Client: The target is a BON domain-containing protein from Catenulispora subtropica, or possibly one domain of it, and the binder is a nanobody.

Target sequence: LFTRPDAEIRTEILDDVLLRTLWIDPREMDVSVADGVVRMRGTVEARSVAELVERVVRVTDGVVDVVNELGYERDDTGDKPSPGPLHGVFGHRRPPGV

Starting nanobody: QVQLVESGGGLVQTGDSLRLSCAASGRLSGIINLGWFRQAPGKERELVAAIYVLTDKTYYADFAKGRFTISRDNAKNMLYLRMSSLKPEDTAVYYCAALGLDSSSSDYSLYHYWGQGTQVTVSS

The two are predicted to dock like this:
């Protein structure tokens, strides 16, 4: 398998995903990448934004999995079913080997 | 479904101030960020400033810090960029932009909306 270096993945997340695509100041978020697993910490303005960040990061080339530890100032998804408690376990949204 | 119209550009001299305005209309629910971008001849479009709709937190590119202020008037659906201490390198087409998010389903859809741009020219 060909894998991107973790540093290239991190740079793309900070510069392209957060700043250029989502217009989020990357300095307000802690992003680390190890063996293609992206870990994100920090606080965004809304739960929908935290979920959006994860979705865009997860489809970034070279990303194996995402550990989303972002908090949010308000929950703007109140009319939708929240993920069940068991969905707090990361992995398996993107099958390995595809 | 979102329309953005910029105004306020023009020819000014080094050291002058300008205020750009952007009128937003259409279906504005779901807009999560508003921003100003610029594009100088032969260069890539770059983010100047952004404002987060829910919190009014702001972001400024390094070249804009201390000289430019982004603000908005929600009652009038207006976005502003006040530019002071203008330099010739600020010469560019300035674009108003909006980032929309349709979060009505688990497959969030992301949309970028752009105005036509307004020319700012700063003579030395």
């Amino acid at each position: 398998l060909f894998t991107r270096p973790d540093a290239e993945i991190r740079t793309e997340i900070l510069d392209d995903v957060l700043l250029r695509t989502l217009w989020i100041d990357p300095r307000e978020m802690d992003v680390s990448v190890a063996d293609g697993v992206v870990r994100m910490r920090g606080t965004v303005e809304a739960r929908s934004v935290a979920e959006l960040v994860e979705r865009v990061v997860r489809v970034t080339d070279g990303v194996v999995d995402v550990v989303n530890e972002l908090g949010y100032e308000r929950d703007d998804t109140g009319d939708k079913p929240s993920p069940g408690p068991l969905h707090g376990v990361f992995g398996h949204r993107r099958p390995p080997g595809v | 479904q979102v329309q953005l119209v910029e105004s306020g550009g023009g020819l000014v001299q080094t050291g002058d101030s300008l205020r750009l305005s952007c009128a937003a209309s259409g279906r504005l629910s779901g807009i999560i960020n508003l921003g100003w971008f610029r594009q100088a001849p032969g260069k890539e479009r770059e983010l100047v400033a952004a404002i987060y709709v829910l919190t009014d937190k702001t972001y400024y590119a390094d070249f804009a810090k201390g000289r430019f202020t982004i603000s908005r008037d929600n009652a009038k659906n207006m976005l502003y960029l006040r530019m002071s201490s203008l330099k010739p390198e600020d010469t560019a087409v300035y674009y108003c932009a909006a980032l929309g998010l349709d979060s009505s389903s688990s497959d969030y859809s992301l949309y970028h909306y752009w105005g036509q741009g307004t020319q700012v020219t700063v003579s030395s």

What is the site like?

Consultant: It spans helices and loops, mixing the target's hydrophobic L19, L22, W23 and I24 with charged residues such as D25, E45, R55 and E73. Every structure and effect here comes from a computed prediction, not a measurement. Numbering runs sequentially along each chain, without an antibody scheme.

Client: Can you tell me if Y59F makes the nanobody a weaker binder?

Consultant: Not weaker; it is predicted to be stronger, in fact. In CDR2, Y59 rests against the target's L19 and D25. Phenylalanine keeps those contacts and also reaches W23 and I24, so shedding the hydroxyl probably lets the ring settle into this largely hydrophobic patch. This variant becomes the current lead.

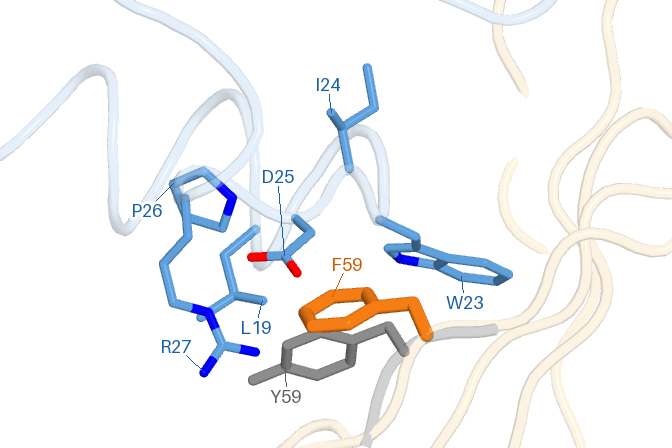
Y59F, with the old side chain gray, the new one orange, and target residues including L19, W23, I24 and D25 blue. Throughout, dashed lines are the polar contacts of just the one model drawn; the discussion ignores those that don't recur across predictions.

Client: Does N33Y weaken binding?

Consultant: Yes, in the prediction it does. N33, in CDR1, touches target W23 and hydrogen-bonds to the backbone of target L22. Tyrosine stays against W23 but trades that bond for one to target E45, while binder L54 leaves target R74. The backbone bond may be worth more than its replacement. The current lead stands.

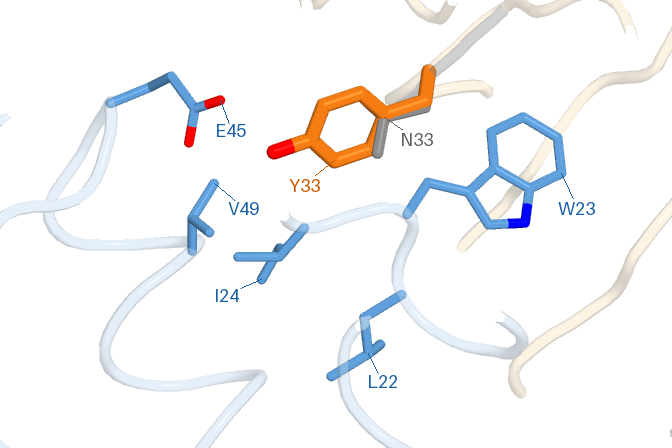
N33Y near target L22, W23 and E45, with the old binder laid onto the new pose.

Client: Does N33R strengthen or weaken the complex?

Consultant: It strengthens the modelled complex greatly. Arginine keeps asparagine's contacts with the target's L22 backbone and W23, and adds a salt bridge to E45. Its length and charge seem to let it serve both spots. Elsewhere, binder L47, L54 and L101 gain contacts, while binder K57 loses its bridge to E45 and Y52 leaves target V49. N33R joins Y59F in the current lead.

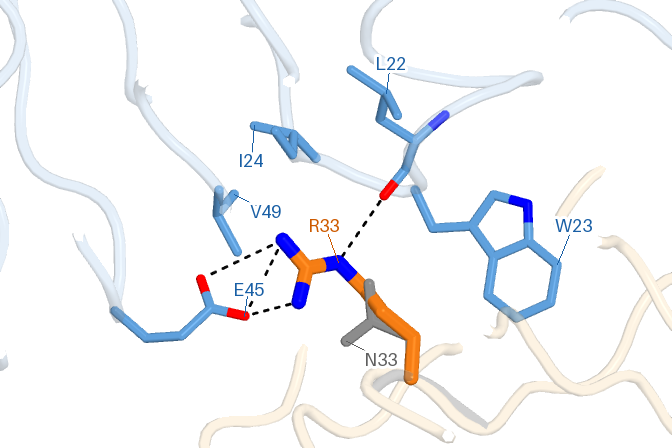
N33R near target L22, W23 and E45, with the old binder superimposed on the new pose.

Client: Summarise the binding consequence of R33W.

Consultant: Sharply reduced predicted binding. Arginine links the target's L22, W23 and E45, whereas the tryptophan variant cannot be placed reliably, so its contacts are unknown. A bulky, neutral ring cannot form the salt bridge and may crowd the site. R33 stays.

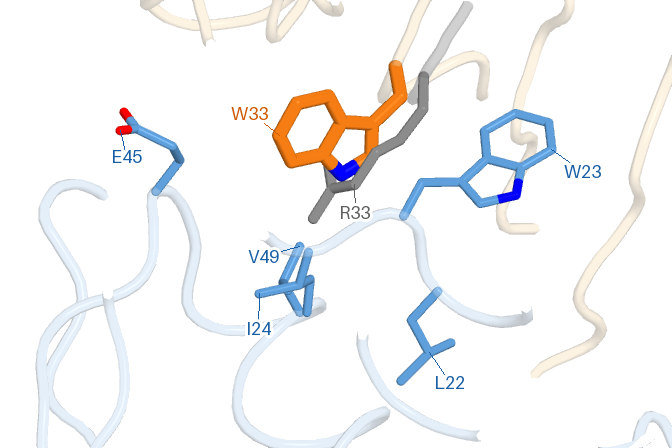
R33W with target L22, W23 and E45.

Client: Is binding preserved, improved or reduced following S109K?

Consultant: Preserved, by prediction. S109 in CDR3 only grazes target H87, and lysine finds no lasting partner, although the pose shifts. There seems to be little to lose here, and the edit is not kept.

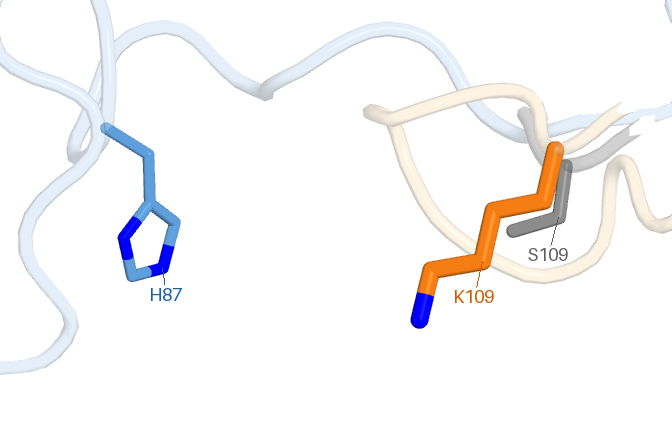
S109K with target H87.

Client: What is the expected binding outcome of T55R?

Consultant: Probably diminished binding. T55 in CDR2 just brushes the target's E45 and E73. Arginine lies against E45 and forms a salt bridge with E73, and binder Y108 picks up target P83. These contacts look favorable and do not explain the loss. The current lead is unchanged.

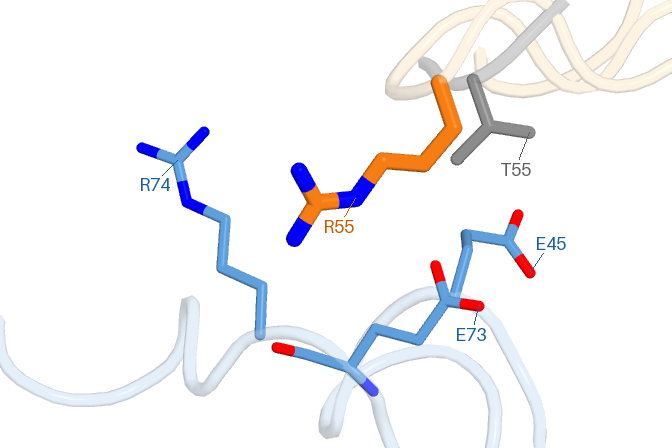
T55R with target E45, E73 and R74.

Client: I wonder whether Y108N makes this a weaker binder.

Consultant: Not weaker, just about equivalent in the prediction. Y108 in CDR3 lies across the target's S48, E51, L52 and R55, hydrogen-bonding to E51. Asparagine instead bonds to target R55 and the backbone of G84 and P85, keeping a backbone link to H87. Polar contacts may offset the lost packing. The edit is not carried forward.

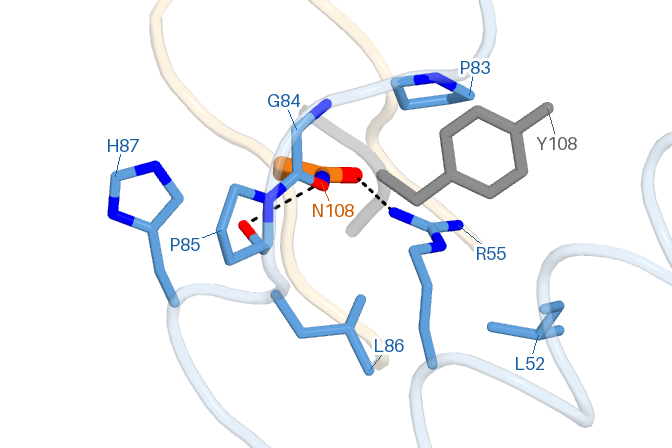
Y108N with target L52, R55, G84, P85 and H87.

Client: Does R33G weaken binding?

Consultant: Yes, predicted binding falls steeply. Glycine hardly reaches target W23 and loses both the hydrogen bond to L22 and the salt bridge to E45. Binder F59 also slips off target W23 and I24, suggesting that arginine helps hold the neighboring packing together. The current lead keeps R33.

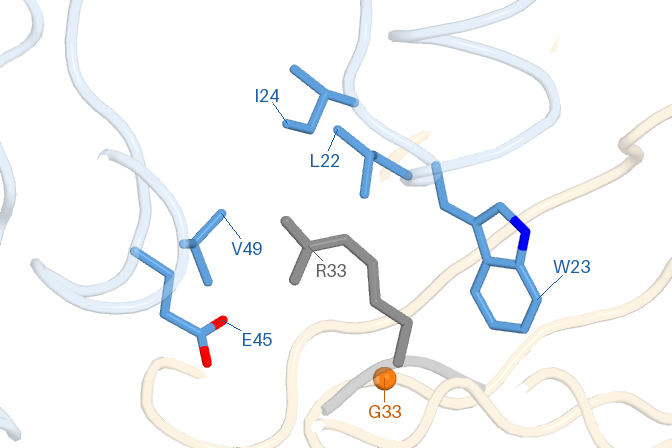
R33G with target L22, W23, I24 and E45.

Client: Does F59A strengthen or weaken the complex?

Consultant: It weakens the modelled complex greatly. Phenylalanine covers the target's L19, W23, I24 and D25, while alanine manages only a faint touch on D25. A methyl group is apparently too small to bury this patch, so F59 stays.

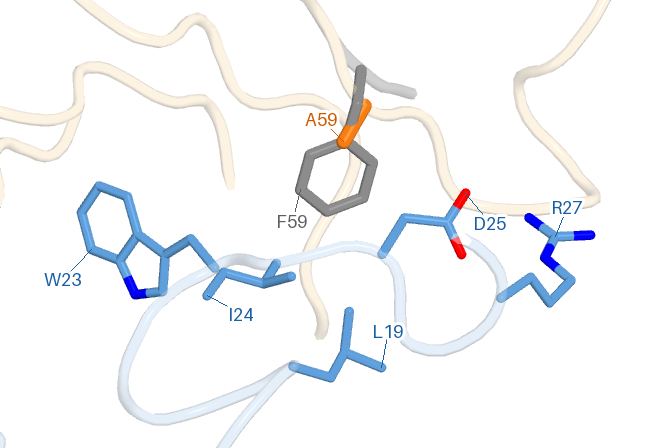
F59A with target L19, W23, I24 and D25.

Client: Sum up what L54G does to binding.

Consultant: Reduced binding, as computed. L54 in CDR2 leans on the target's E45 and R74. Glycine holds neither, and binder L47 also leaves target L19. Charged side chains have hydrocarbon stems, which may be why leucine suits this spot. The edit is dropped.

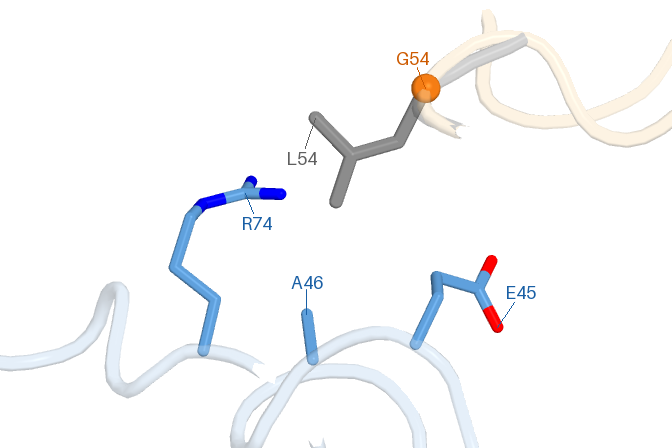
L54G with target E45, A46 and R74.

Client: Is binding preserved, improved or reduced after Y113E?

Consultant: It is predicted to be preserved. Neither tyrosine nor glutamate at this CDR3 position holds a consistent contact with the target, which likely explains the tolerance. Contacts elsewhere come and go without a clear net effect, and the current lead stays as it is.

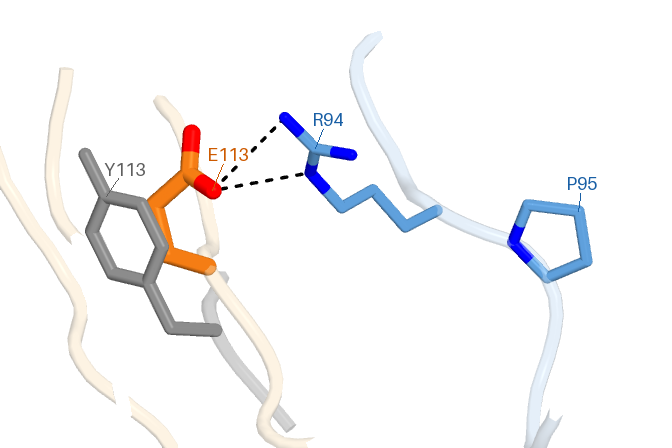
Y113E with target R94 and P95.

Client: What outcome is expected for Y108S?

Consultant: Probably unchanged binding. Serine gives up the ring's packing along the target helix and the bonds to target E51 and H87, making just a hydrogen bond to R55. As with asparagine, binder L110 moves from target L22 to L52. Both small replacements are tolerated, so the ring appears dispensable despite its broad contact. Y108 remains in the current lead.

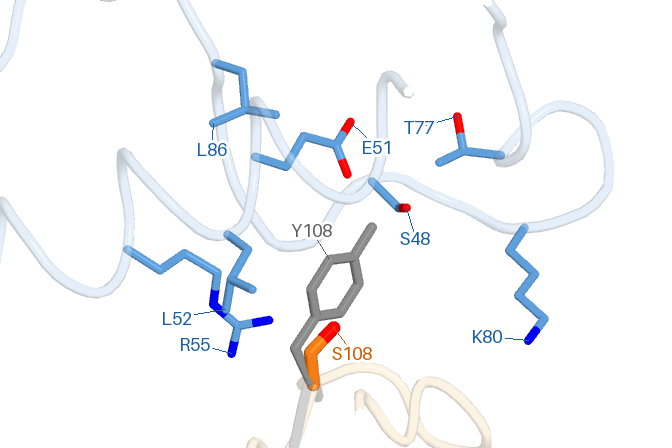
Y108S with target S48, E51, L52 and R55.

Client: Might H112M make the nanobody a weaker binder?

Consultant: Not weaker, just comparable, as modelled. H112 in CDR3 sits against the target's T21 and W23 and hydrogen-bonds to the T21 backbone. Methionine keeps the packing without the bond, which suggests that filling the space is enough. The edit is not adopted.

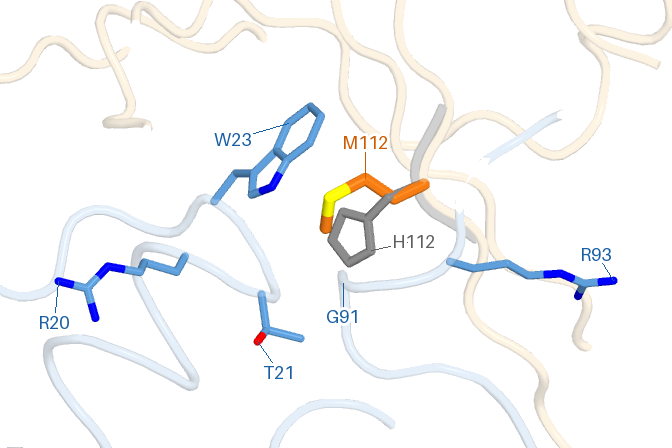
H112M with target R20, T21 and W23.

Client: Does Y52I weaken binding?

Consultant: Yes, the prediction is far weaker. Y52 in CDR2 rests on target E45, and with isoleucine no dependable arrangement of the complex emerges. A shorter, branched side chain may be a poor substitute for the flat ring, but there are no new contacts to confirm that. Y52 stays.

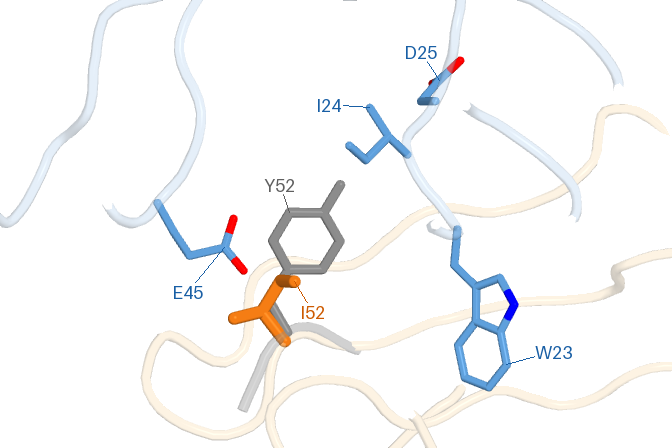
Y52I near target W23, I24, D25 and E45, with the variant laid onto the earlier design's pose.

Client: Does L99P strengthen or weaken the complex?

Consultant: It is expected to weaken it severely. L99 in CDR3 nestles against the target's L22 and W23, while the proline variant's placement is too uncertain to interpret. Proline lacks leucine's reach and restricts the backbone, and either could be responsible. The current lead keeps L99.

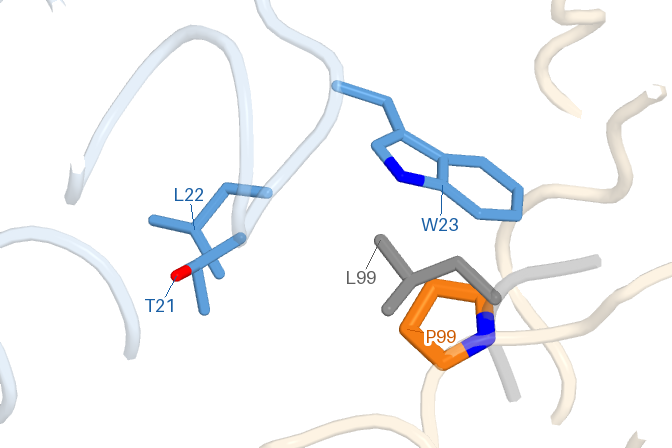
L99P with target T21, L22 and W23.

Client: Summarise the effect of S106P on binding.

Consultant: Reduced predicted binding. S106 in CDR3 touches target P83 and uses its backbone to hydrogen-bond with target R55 and G84. Proline merely skims G84, and binder L101 and Y108 come away from target S48. With its rigid ring and no amide hydrogen, proline probably disrupts that backbone pairing. The edit is set aside.

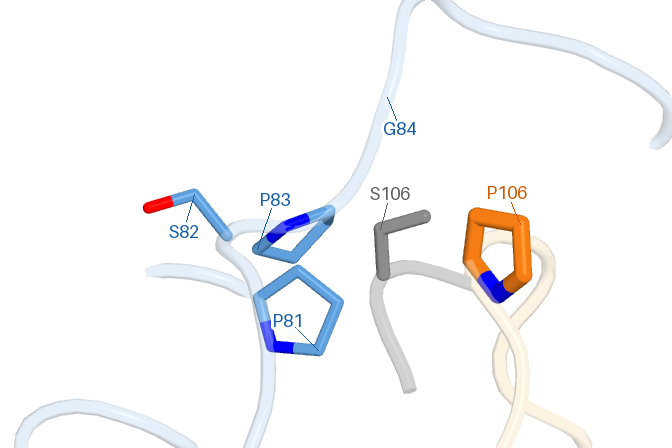
S106P with target P81, S82, P83 and G84.

Client: Following D107E, is binding preserved, improved or reduced?

Consultant: Preserved, as computed. D107 in CDR3 sits against target H87, while the longer glutamate only glances off the target's R55, P85 and H87. The charge is the same and neither forms a salt bridge, which may be why little changes. D107 stays.

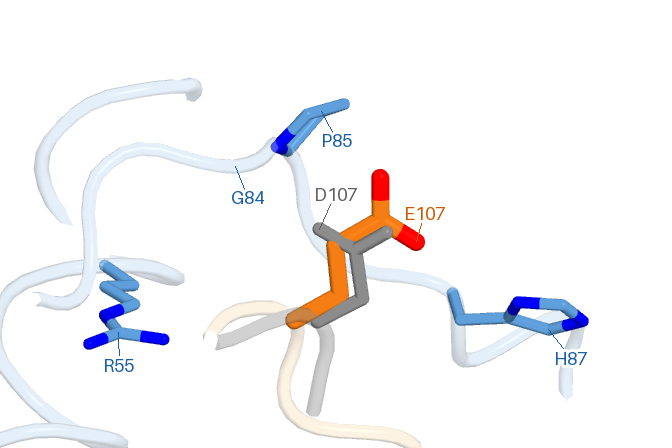
D107E with target R55, P85 and H87.

Client: What is the expected binding outcome of T55N?

Consultant: Probably improved binding. Where threonine scarcely meets the target's E45 and E73, asparagine hydrogen-bonds to E73. Binder A50 also gains contact with target W23 and binder Y52 bonds to its backbone, though L47 leaves target L19. Since arginine reaches E73 too and fares worse, a compact fit may matter more than charge. T55N enters the current lead.

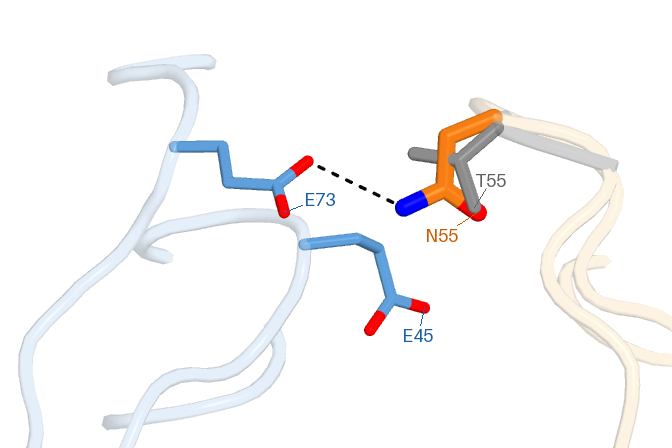
T55N with target E45 and E73.

Client: Could you tell me if S103Y makes it a weaker binder?

Consultant: Not weaker, just about equal in predicted binding. S103 in CDR3 has no regular partner in the current lead. Tyrosine hydrogen-bonds to target S48 and lies against it and P81, but the pose shifts and binder Y108 loses its packing with target E51, L52 and R55. Gains and losses may cancel, and the edit is not kept.

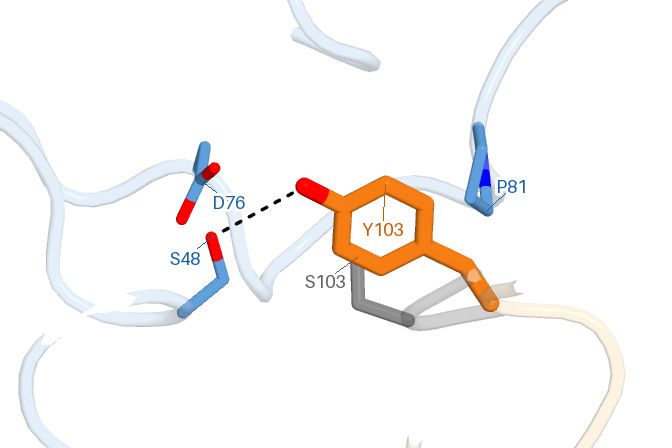
S103Y near target S48, D76 and P81, with the old binder laid onto the new pose.

Client: Which design comes out best overall?

Consultant: The one carrying Y59F, N33R and T55N. It is predicted to bind far better than the starting nanobody, and its interface is modelled with confidence.

Its sequence is: QVQLVESGGGLVQTGDSLRLSCAASGRLSGIIRLGWFRQAPGKERELVAAIYVLNDKTFYADFAKGRFTISRDNAKNMLYLRMSSLKPEDTAVYYCAALGLDSSSSDYSLYHYWGQGTQVTVSS

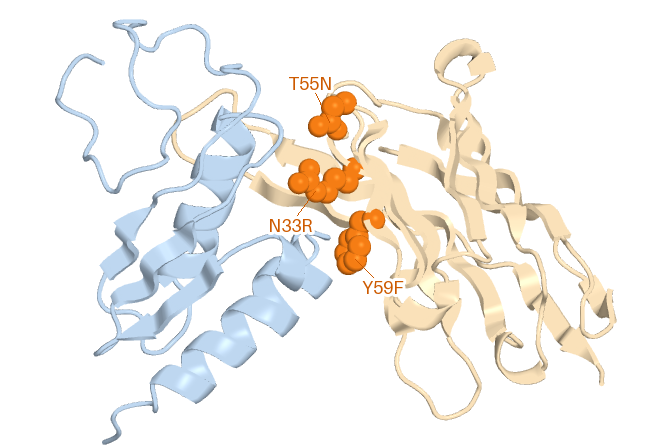
The whole final complex, with the target pale blue, the binder pale orange and the side chains that differ from the start as orange spheres.

Client: What does this target want from a binder?

Consultant: The predictions favor a binder that surrounds target W23 and its hydrophobic neighbors while pairing with the acidic E45 and E73. On the binder, that means arginine at 33 to join the target's L22 backbone to E45, phenylalanine at 59 to cover the patch around target L19 and I24, and leucine at 99 against target L22 and W23. In CDR2 they also favor tyrosine at 52 and leucine at 54 beside target E45, with a compact hydrogen-bond donor, asparagine, at 55.

They disfavor aromatic rings or glycine at binder position 33, cutting back the side chains at 54 or 59, isoleucine at 52, arginine at 55, and proline at 99 or 106. Binder positions 103, 107, 108, 109, 112 and 113 tolerate the edits tried without a clear gain. An added contact alone is therefore a poor guide: the predictions favor edits that keep the packing around target W23 intact and add a well-fitting contact nearby.